The target is an Hpt domain-containing protein from Candidatus Kryptonium thompsoni, and the stretch used here may be only one domain of it. Hpt domains are small helical proteins that pass phosphoryl groups along bacterial signalling pathways.

Target sequence: MGDIPADEWKKLIKFFIDTAEEKVNQMKKALETKDLKVIQLYAHQLKGSGEAFGFQEITEISELIEQKCILDSCSDDELCKMIQKLSDTIEKFKSRYIN

The binder is a nanobody, a single antibody domain that reaches its target mostly through three loops, CDR1, CDR2 and CDR3.

Starting nanobody sequence: DVQLVESGGGLVHPGGSLRLSCAASGRTFSIYDVGWFRQAPGKDREFVAAIYLSLRISYYADSVQGRFTISRDNDKNSVYLQMNSLKPEDTAVYYCAAATQGPVDGAPSEFDYWGRGTQVTVSS

A model of the two together, with the target as the first chain:
């Protein structure tokens, strides 16, 4: 359905952002226990949903996090910084839509 | 940088139709949304319609839903607003706008680039 009321479009954006925020929170929890597989899973999901929604900045950060988890190629500090950058990006977009 | 040029405005009788065009140039790959706003004398600029380019989702203000259609030219960086069943209250300057910082919900402050506007007058 390609033609919708603006209010419905606002709801779709909100749903995407709320869902993304929840997944980042799960990544943060998984980092506390160094569970790279859980972090990888949520990063993969955000990459996919970001691609589908066309939300390029979230997609790019999520792809990087996924790659680092697959390769087991960065420190916990580096991974924490990337997850925080993803969180900050989501908060930036959330503030644009919550008035 | 993105540049937007509107065309297609004019004078029509009530019930008539017009098609507005917005030609985009420059870094058009960075555009998430292209939309139309309008401003009548003495009123604030108001949202009319926009298209989220990635998913081709078109969204409309309640006042124009069912009468206006926004669409995109696949072979050109152009967006069109087909305005049917025009009413005197549709009289305004119509502005094309683009958002490049991410998807937007139709607030004018979220659109980064604006055209110069084109006048639409609906009058007997």
């Amino acid at each position: 359905m390609g033609d919708i009321p603006a209010d419905e479009w606002k709801k779709l954006i909100k749903f995407f952002i709320d869902t993304a925020e929840e997944k980042v929170n799960q990544m943060k929890k998984a980092l506390e226990t160094k569970d790279l597989k859980v972090i990888q899973l949520y990063a993969h999901q955000l990459k996919g949903s970001g691609e589908a929604f066309g939300f390029q900045e979230i997609t790019e950060i999520s792809e990087l996090i996924e790659q680092k988890c697959i390769l087991d190629s960065c420190s916990d500090d580096e991974l924490c910084k990337m997850i925080q950058k993803l969180s900050d990006t989501i908060e930036k977009f959330k503030s644009r839509y919550i008035n | 940088d993105v540049q937007l040029v509107e065309s297609g405005g004019g004078l029509v009788h009530p019930g008539g139709s017009l098609r507005l065009s917005c030609a985009a140039s420059g870094r058009t790959f960075s555009i998430y949304d292209v939309g139309w706003f309008r401003q009548a004398p003495g009123k604030d600029r108001e949202f009319v319609a926009a298209i989220y380019l990635s998913l081709r989702i078109s969204y409309y203000a309640d006042s124009v839903q069912g009468r206006f259609t926004i669409s995109r030219d696949n072979d050109k960086n152009s967006v069109y607003l087909q305005m049917n069943s025009l009413k005197p209250e549709d009289t305004a300057v119509y502005y094309c706008a683009a958002a490049t910082q991410g998807p937007v919900d139709g607030a004018p402050s979220e659109f980064d680039y604006w055209g110069r506007g084109t006048q639409v007058t609906v009058s007997s």

Residues are numbered sequentially along each chain as shown. The site on the target combines an extended stretch near its start (Asp3, Ile4, Pro5), the helix that follows (including Ala6, Trp9, Lys10 and Ile13), a turn around Phe53, Gly54 and Phe55, and Arg96 and Tyr97 on a later helix. It is largely greasy, with exposed backbone and a few charges. In the starting model, the binder's CDR2 covers the extended stretch, Trp9 and Phe53, while its CDR3 reaches towards Phe55, Arg96 and Tyr97.

Every structure and every outcome below is computed: a structure prediction model judged each change by how it rated the interface, and nothing was tested in the lab. Each step starts from the best design so far.

What happens with threonine in place of Tyr32 in CDR1 and alanine in place of Ser58 in CDR2? The Tyr32 side chain hydrogen-bonds to the backbone of the target's Gln56. Ser58 pairs backbone to backbone with Gly2 and Ile4 and rests against Asp3.

The pair scores about level with the starting design, which stays the best. Thr32 has no steady target contact, and Ala58 keeps Asp3 and the backbone bond to Ile4 but not the one to Gly2. Elsewhere, the binder's Asp105 gains a salt bridge to Lys10, while Tyr52 loses Phe53. Gains and losses may simply offset each other.

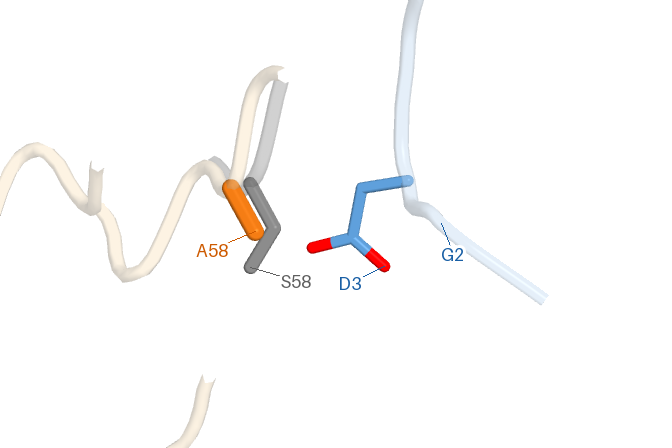
Alanine in place of the binder's Ser58, with the old side chain in gray, the new one in orange, and the target's Gly2 and Asp3 in blue. Only one of the repeated predictions is pictured each time, with dashes for its possible hydrogen bonds; the text counts only contacts that most of the models share.

How does the interface respond to histidine in place of Ser54 in CDR2, together with glutamine in place of Gly102 in CDR3? Ser54 only brushes Phe53 and Gly54, and Gly102 sits just as lightly by Phe93 and Arg96.

This version scores far below the best design so far and is set aside. The model finds no placement it trusts, so there are no new contacts to read. Both replacements add bulk, which may be hard to fit, but the step cannot say which one matters.

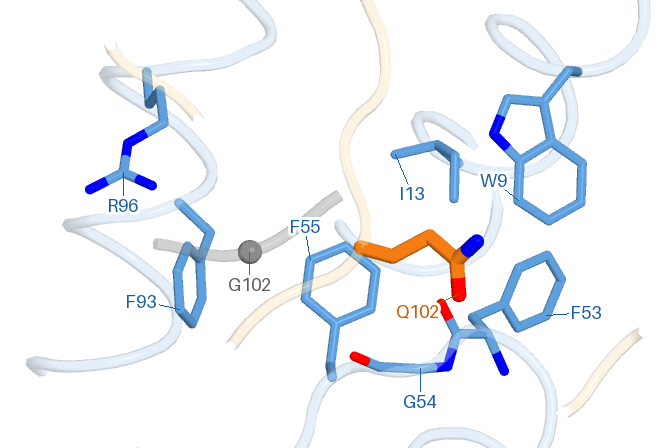
Glutamine in place of the binder's Gly102, shown with the target's Trp9, Ile13, Phe53, Gly54, Phe55, Phe93 and Arg96.

What does proline in place of Ser54 do by itself? The serine is still the same light neighbor of Phe53 and Gly54.

The modelled interaction gets much weaker, and Ser54 stays. Again no reliable placement emerges. Proline is rigid, so a likely reason is that it disturbs the shape of the CDR2 loop.

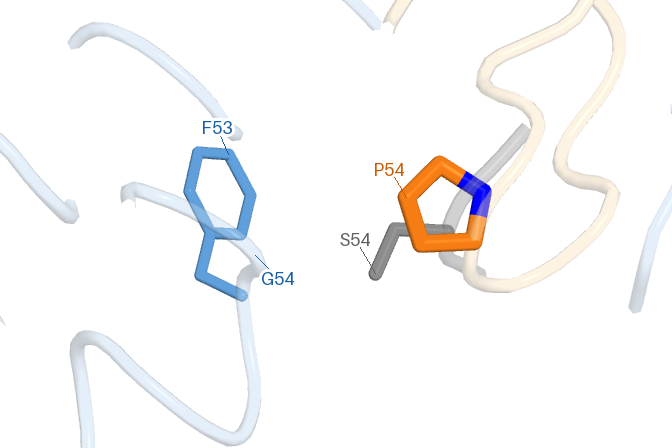
Proline in place of the binder's Ser54, laid onto the earlier design's pose, with the target's Phe53 and Gly54.

Suppose threonine in place of Tyr32 returns, now alongside asparagine in place of Tyr52 in CDR2. Is that a gain or a loss? Tyr32 bonds to the backbone of Gln56, as before. Tyr52 lies against Trp9 and Phe53, and its side chain hydrogen-bonds to the backbone of Phe53 and Gly54.

The pair comes out ahead in the prediction, so Thr32 and Asn52 are carried forward. Thr32 again touches nothing steadily, and Asn52 keeps only Trp9. The binder's Leu55 now reaches Trp9 and Ala52, and Pro103 reaches Gly54. A smaller residue at 52 may leave room for these neighbors, though the two replacements were not separated here.

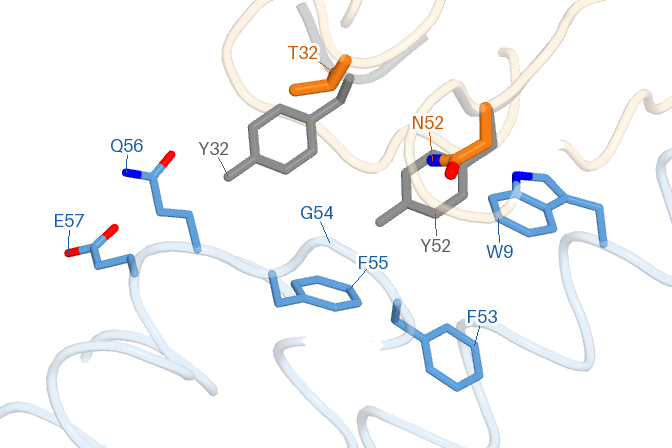
Asparagine in place of the binder's Tyr52 and threonine in place of Tyr32, with the target's Trp9, Phe53, Gly54, Phe55, Gln56 and Glu57.

Next, what about arginine in place of Asp33 in CDR1 and histidine in place of Ile57 in CDR2? Asp33 only grazes Trp9, whereas Ile57 is pressed against Ile4 and Trp9.

Together they are computed to be strongly unfavorable, and neither is kept. The model gives no dependable contacts for them. One replacement reverses a charge and the other puts a more polar ring where a greasy side chain met greasy neighbors; either could be to blame.

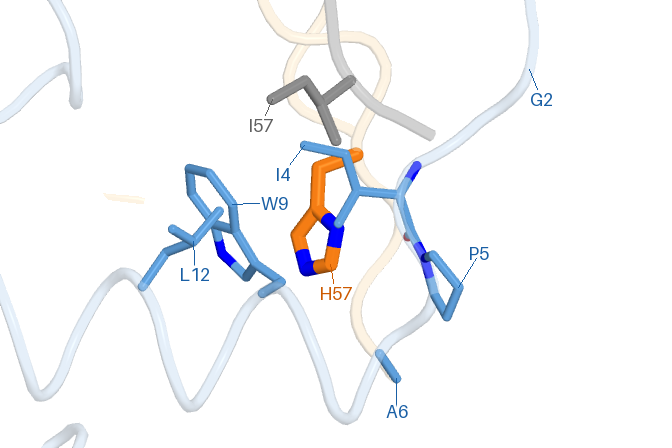
Histidine in place of the binder's Ile57, with the target's Gly2, Ile4, Pro5, Ala6, Trp9 and Leu12.

Position 52 now holds asparagine, resting on Trp9. Would phenylalanine in place of Asn52, with its broad aromatic face, do more?

It scores far below the best design so far, and Asn52 remains. Yet Phe52 does touch both Trp9 and Phe53, and Pro103 gains Trp9 and Ile13. In exchange, Leu55 loses Trp9, Pro103 loses Gly54 and Asp105 loses Tyr97. Unlike tyrosine or asparagine, phenylalanine has no polar group in its side chain, which may count against it beside exposed backbone.

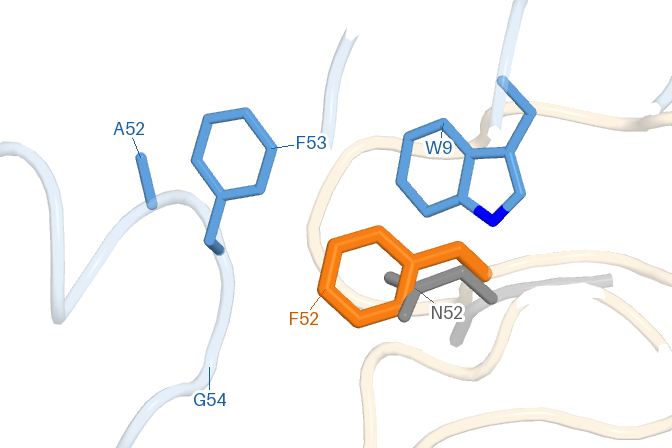
Phenylalanine in place of the binder's Asn52, with the target's Trp9, Ala52, Phe53 and Gly54.

Two neighbors in CDR2 change next: arginine in place of Ser58 and glutamic acid in place of Tyr59. Ser58 pairs through its backbone with Gly2 and Ile4, and Tyr59 covers Ala6 and Trp9. What becomes of that edge?

The prediction puts this version far behind, and both original residues stay. No trustworthy pose is available to show what the new side chains touch. Glutamic acid gives up the aromatic surface that met Ala6 and Trp9, a plausible cost, but the arginine may share the blame.

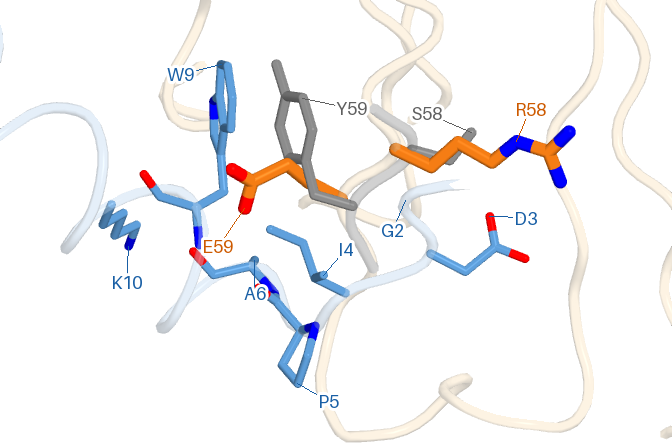
Glutamic acid in place of the binder's Tyr59 and arginine in place of Ser58, laid onto the earlier design's pose, with the target's Gly2, Asp3, Ile4, Pro5, Ala6, Trp9 and Lys10.

Can position 58 take a longer, uncharged side chain? Here methionine in place of Ser58 is the only replacement, at a spot whose contacts with Gly2 and Ile4 run through the backbone.

The modelled interaction becomes far weaker, so Ser58 holds its place. The model is unsure where everything sits, leaving no contacts to compare. Size is a reasonable suspect, since the smaller alanine was roughly neutral here as half of a pair.

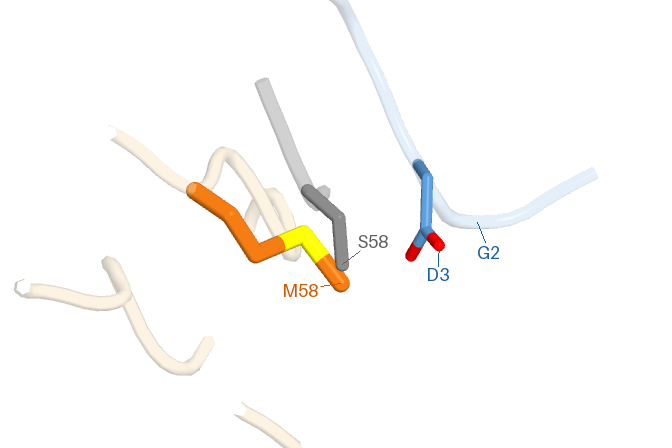
Methionine in place of the binder's Ser58, with the target's Gly2 and Asp3.

What if phenylalanine in place of Ser58 is combined with isoleucine in place of Pro103 in CDR3? Ser58 has its backbone bonds to Gly2 and Ile4. Pro103 rests on Gly54 and Phe55, and its backbone bonds to Tyr97.

This pair lands far below the best design so far and goes no further. With no settled pose, the new contacts are unknown. Bulk at position 58 may again be a problem, but the step cannot separate it from the loss of the proline.

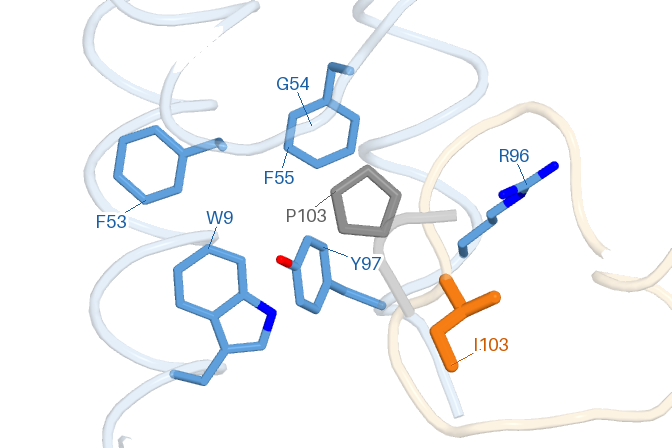
Isoleucine in place of the binder's Pro103, with the target's Trp9, Phe53, Gly54, Phe55, Arg96 and Tyr97.

Gln101 in CDR3 hydrogen-bonds through its backbone to Arg96. How does arginine in place of Gln101 fare, with one positive charge set near another?

It scores above the best design so far, and Arg101 is carried forward. The backbone bond to Arg96 survives, while the binder's Glu110 loses its contact with Arg96. These contacts do not explain the gain.

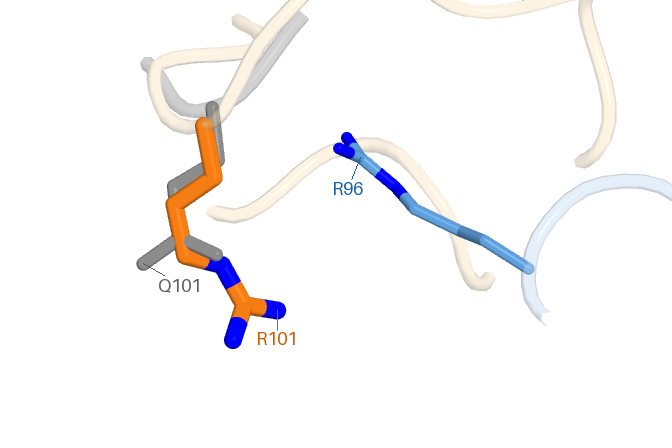
Arginine in place of the binder's Gln101, with the target's Arg96.

Back to position 54, where serine skims Glu51, Ala52, Phe53 and Gly54. Does arginine in place of Ser54 find something to hold?

It does, but the prediction hardly moves, so Ser54 stays. The Arg54 side chain hydrogen-bonds to the backbone of Glu51 and lies along Phe53 and Gly54, and Pro103 also meets Phe53. Pinning down a long, flexible side chain may cost about as much as these contacts return.

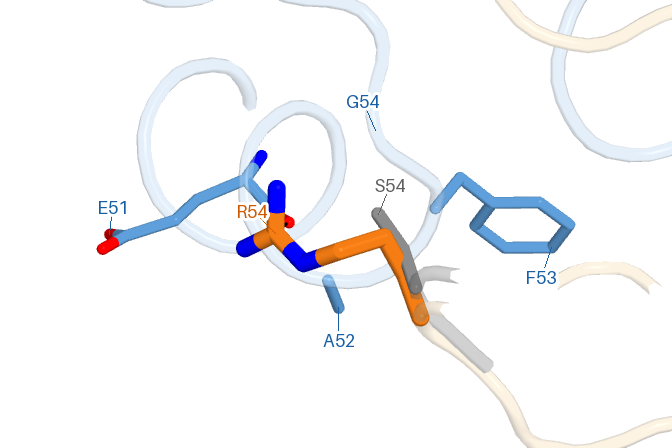
Arginine in place of the binder's Ser54, with the target's Glu51, Ala52, Phe53 and Gly54.

Two CDR3 replacements come together next: threonine in place of Val104 and asparagine in place of Glu110. Val104 bonds through its backbone to Trp9, and Glu110 leans on Tyr97. Which way does the balance tip?

The pair is computed to be favorable, and Thr104 and Asn110 join the best design so far. Thr104 keeps the backbone bond to Trp9, and Asn110 rests on Arg96 instead of Tyr97. Tyr60 loses a hydrogen bond to Asp3. Nothing in these contacts clearly accounts for the gain, and the two replacements cannot be credited separately.

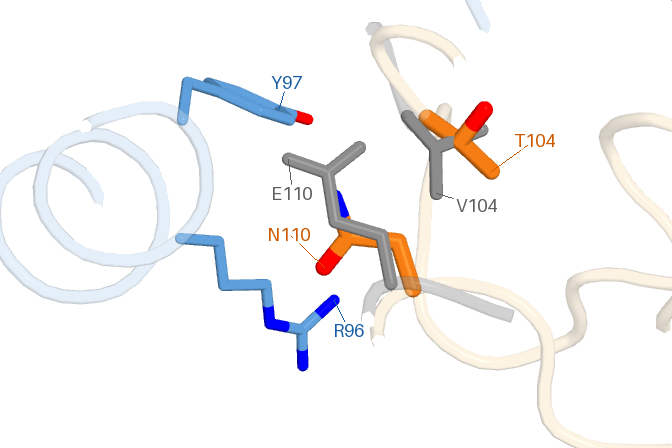
Threonine in place of the binder's Val104 and asparagine in place of Glu110, with the target's Arg96 and Tyr97.

Leu55 in CDR2 touches Trp9, Ala52 and Phe53, a good greasy match. What does alanine in place of Leu55 do to it?

The modelled interaction gets stronger, and Ala55 is carried forward. Ala55 still meets Phe53 and now pairs backbone to backbone with Ala52. Ser54 settles against Phe53, and Tyr60 regains its bond to Asp3. The smaller side chain probably lets the loop come closer.

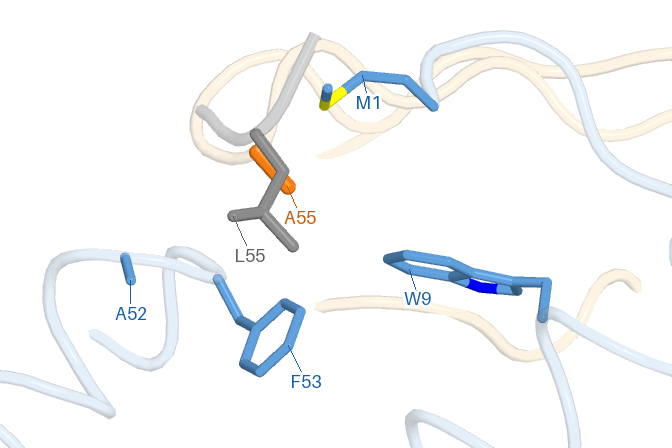
Alanine in place of the binder's Leu55, with the target's Met1, Trp9, Ala52 and Phe53.

Pro103 still rests on Gly54 and Phe55, with its backbone bonded to Tyr97. Could leucine in place of Pro103 make better use of the greasy surroundings?

It falls far behind in the prediction, and Pro103 is kept. Leu103 gathers plenty of greasy contacts, with Ile13, Phe16, Ile17, Phe55 and Phe93, but the whole pose shifts. Tyr59 loses Ala6, and both Arg101 and Asn110 lose Arg96. The likely reason is that a bulkier side chain here displaces the contacts around it.

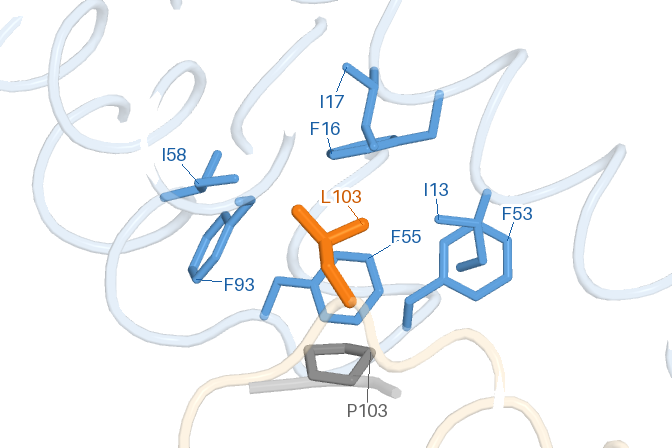
Leucine in place of the binder's Pro103, with the target's Ile13, Phe16, Ile17, Phe53, Phe55, Ile58 and Phe93.

And an aromatic ring at the same spot, tyrosine in place of Pro103? The contacts at stake are the same: Gly54, Phe55 and the backbone bond to Tyr97.

This too is computed to be highly unfavorable, and the proline remains. Tyr103 touches Ile13, Phe55, Phe93, Arg96 and Tyr97, yet Arg101 and Asn110 again lose Arg96. As with leucine, the added size may cost more than its contacts repay.

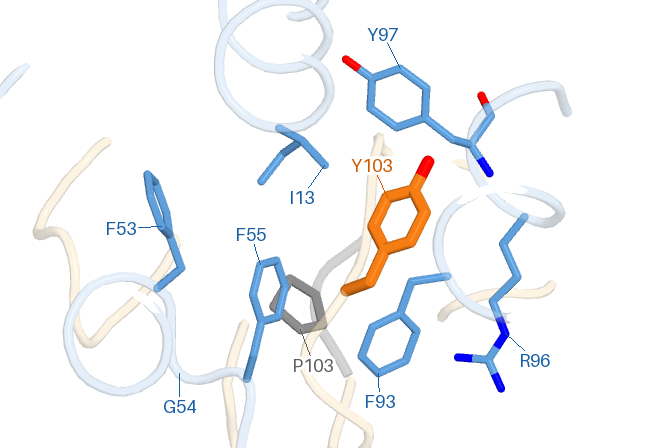
Tyrosine in place of the binder's Pro103, with the target's Ile13, Phe53, Gly54, Phe55, Phe93, Arg96 and Tyr97.

What follows from valine in place of Asn52 and asparagine in place of Asp105 in CDR3? Asn52 now rests on Trp9 and hydrogen-bonds through its side chain to the backbone of Phe53. Asp105 lies against Tyr97.

The pair scores below the best design so far, though not as far below as many others, and is not adopted. Val52 keeps Trp9 and Asn105 keeps Tyr97. Missing are the side-chain bond to Phe53, Ala55's backbone bond to Ala52 and Tyr60's bond to Asp3. Valine's side chain cannot hydrogen-bond, which may explain part of the drop, but the change at 105 is mixed in.

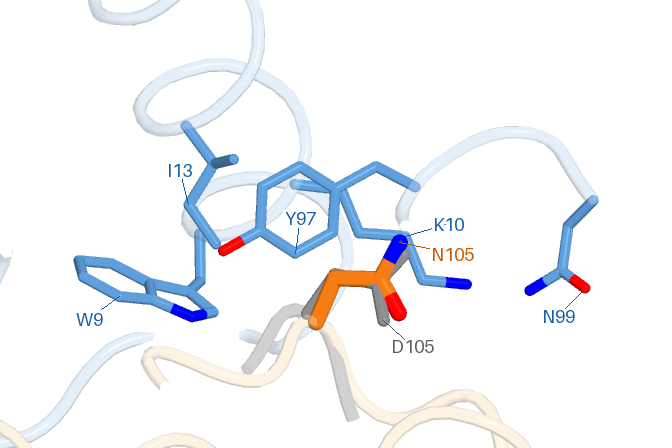
Asparagine in place of the binder's Asp105, with the target's Trp9, Lys10, Ile13, Tyr97 and Asn99.

That was the last step. The overall best is the design that entered it, carrying Thr32, Asn52, Ala55, Arg101, Thr104 and Asn110. It is predicted to be far better than the starting nanobody, with a confidently modelled interface.

Final nanobody sequence: DVQLVESGGGLVHPGGSLRLSCAASGRTFSITDVGWFRQAPGKDREFVAAINLSARISYYADSVQGRFTISRDNDKNSVYLQMNSLKPEDTAVYYCAAATRGPTDGAPSNFDYWGRGTQVTVSS

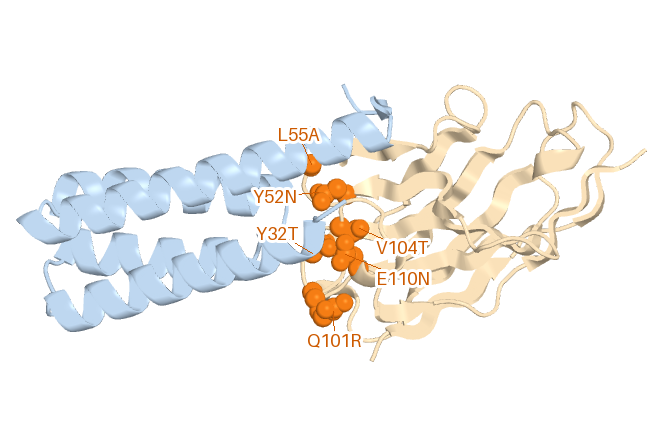
The whole final complex, with the target in pale blue, the binder in pale orange, and the side chains that differ from the start as orange spheres.

What, then, do the predictions favor in a binder for this target? Along the extended stretch, they favor a CDR2 edge that pairs through its backbone with Gly2 and Ile4. Position 58 there wants a small side chain: methionine alone is strongly disfavored, and arginine and phenylalanine fail in pairs. Beside it, Ile57 offers a greasy side chain to Ile4 and Trp9, and Tyr59 an aromatic one to Ala6 and Trp9. Both look worth keeping, though each was replaced only alongside another residue. Tyr60, never varied, adds a bond to Asp3.

Around Trp9 and Phe53, compact residues do well. Alanine at 55 is a gain by itself. At 52, asparagine, small and able to hydrogen-bond, is favored, though it arrived with Thr32; phenylalanine is a poor substitute, and valine did worse in a pair. At 54, serine suffices, arginine adds contacts without a predicted gain, and proline is best avoided.

In CDR3, Pro103 is the residue to protect: leucine and tyrosine each touch more of the target, yet score far lower. Arginine at 101 helps for reasons the contacts leave open, and threonine at 104 with asparagine at 110 helps as a pair. The broader lesson is to judge the whole interface. On this target, a larger side chain with more contacts of its own often comes with losses elsewhere, and the predictions tend to favor a compact fit that keeps the backbone bonds in place.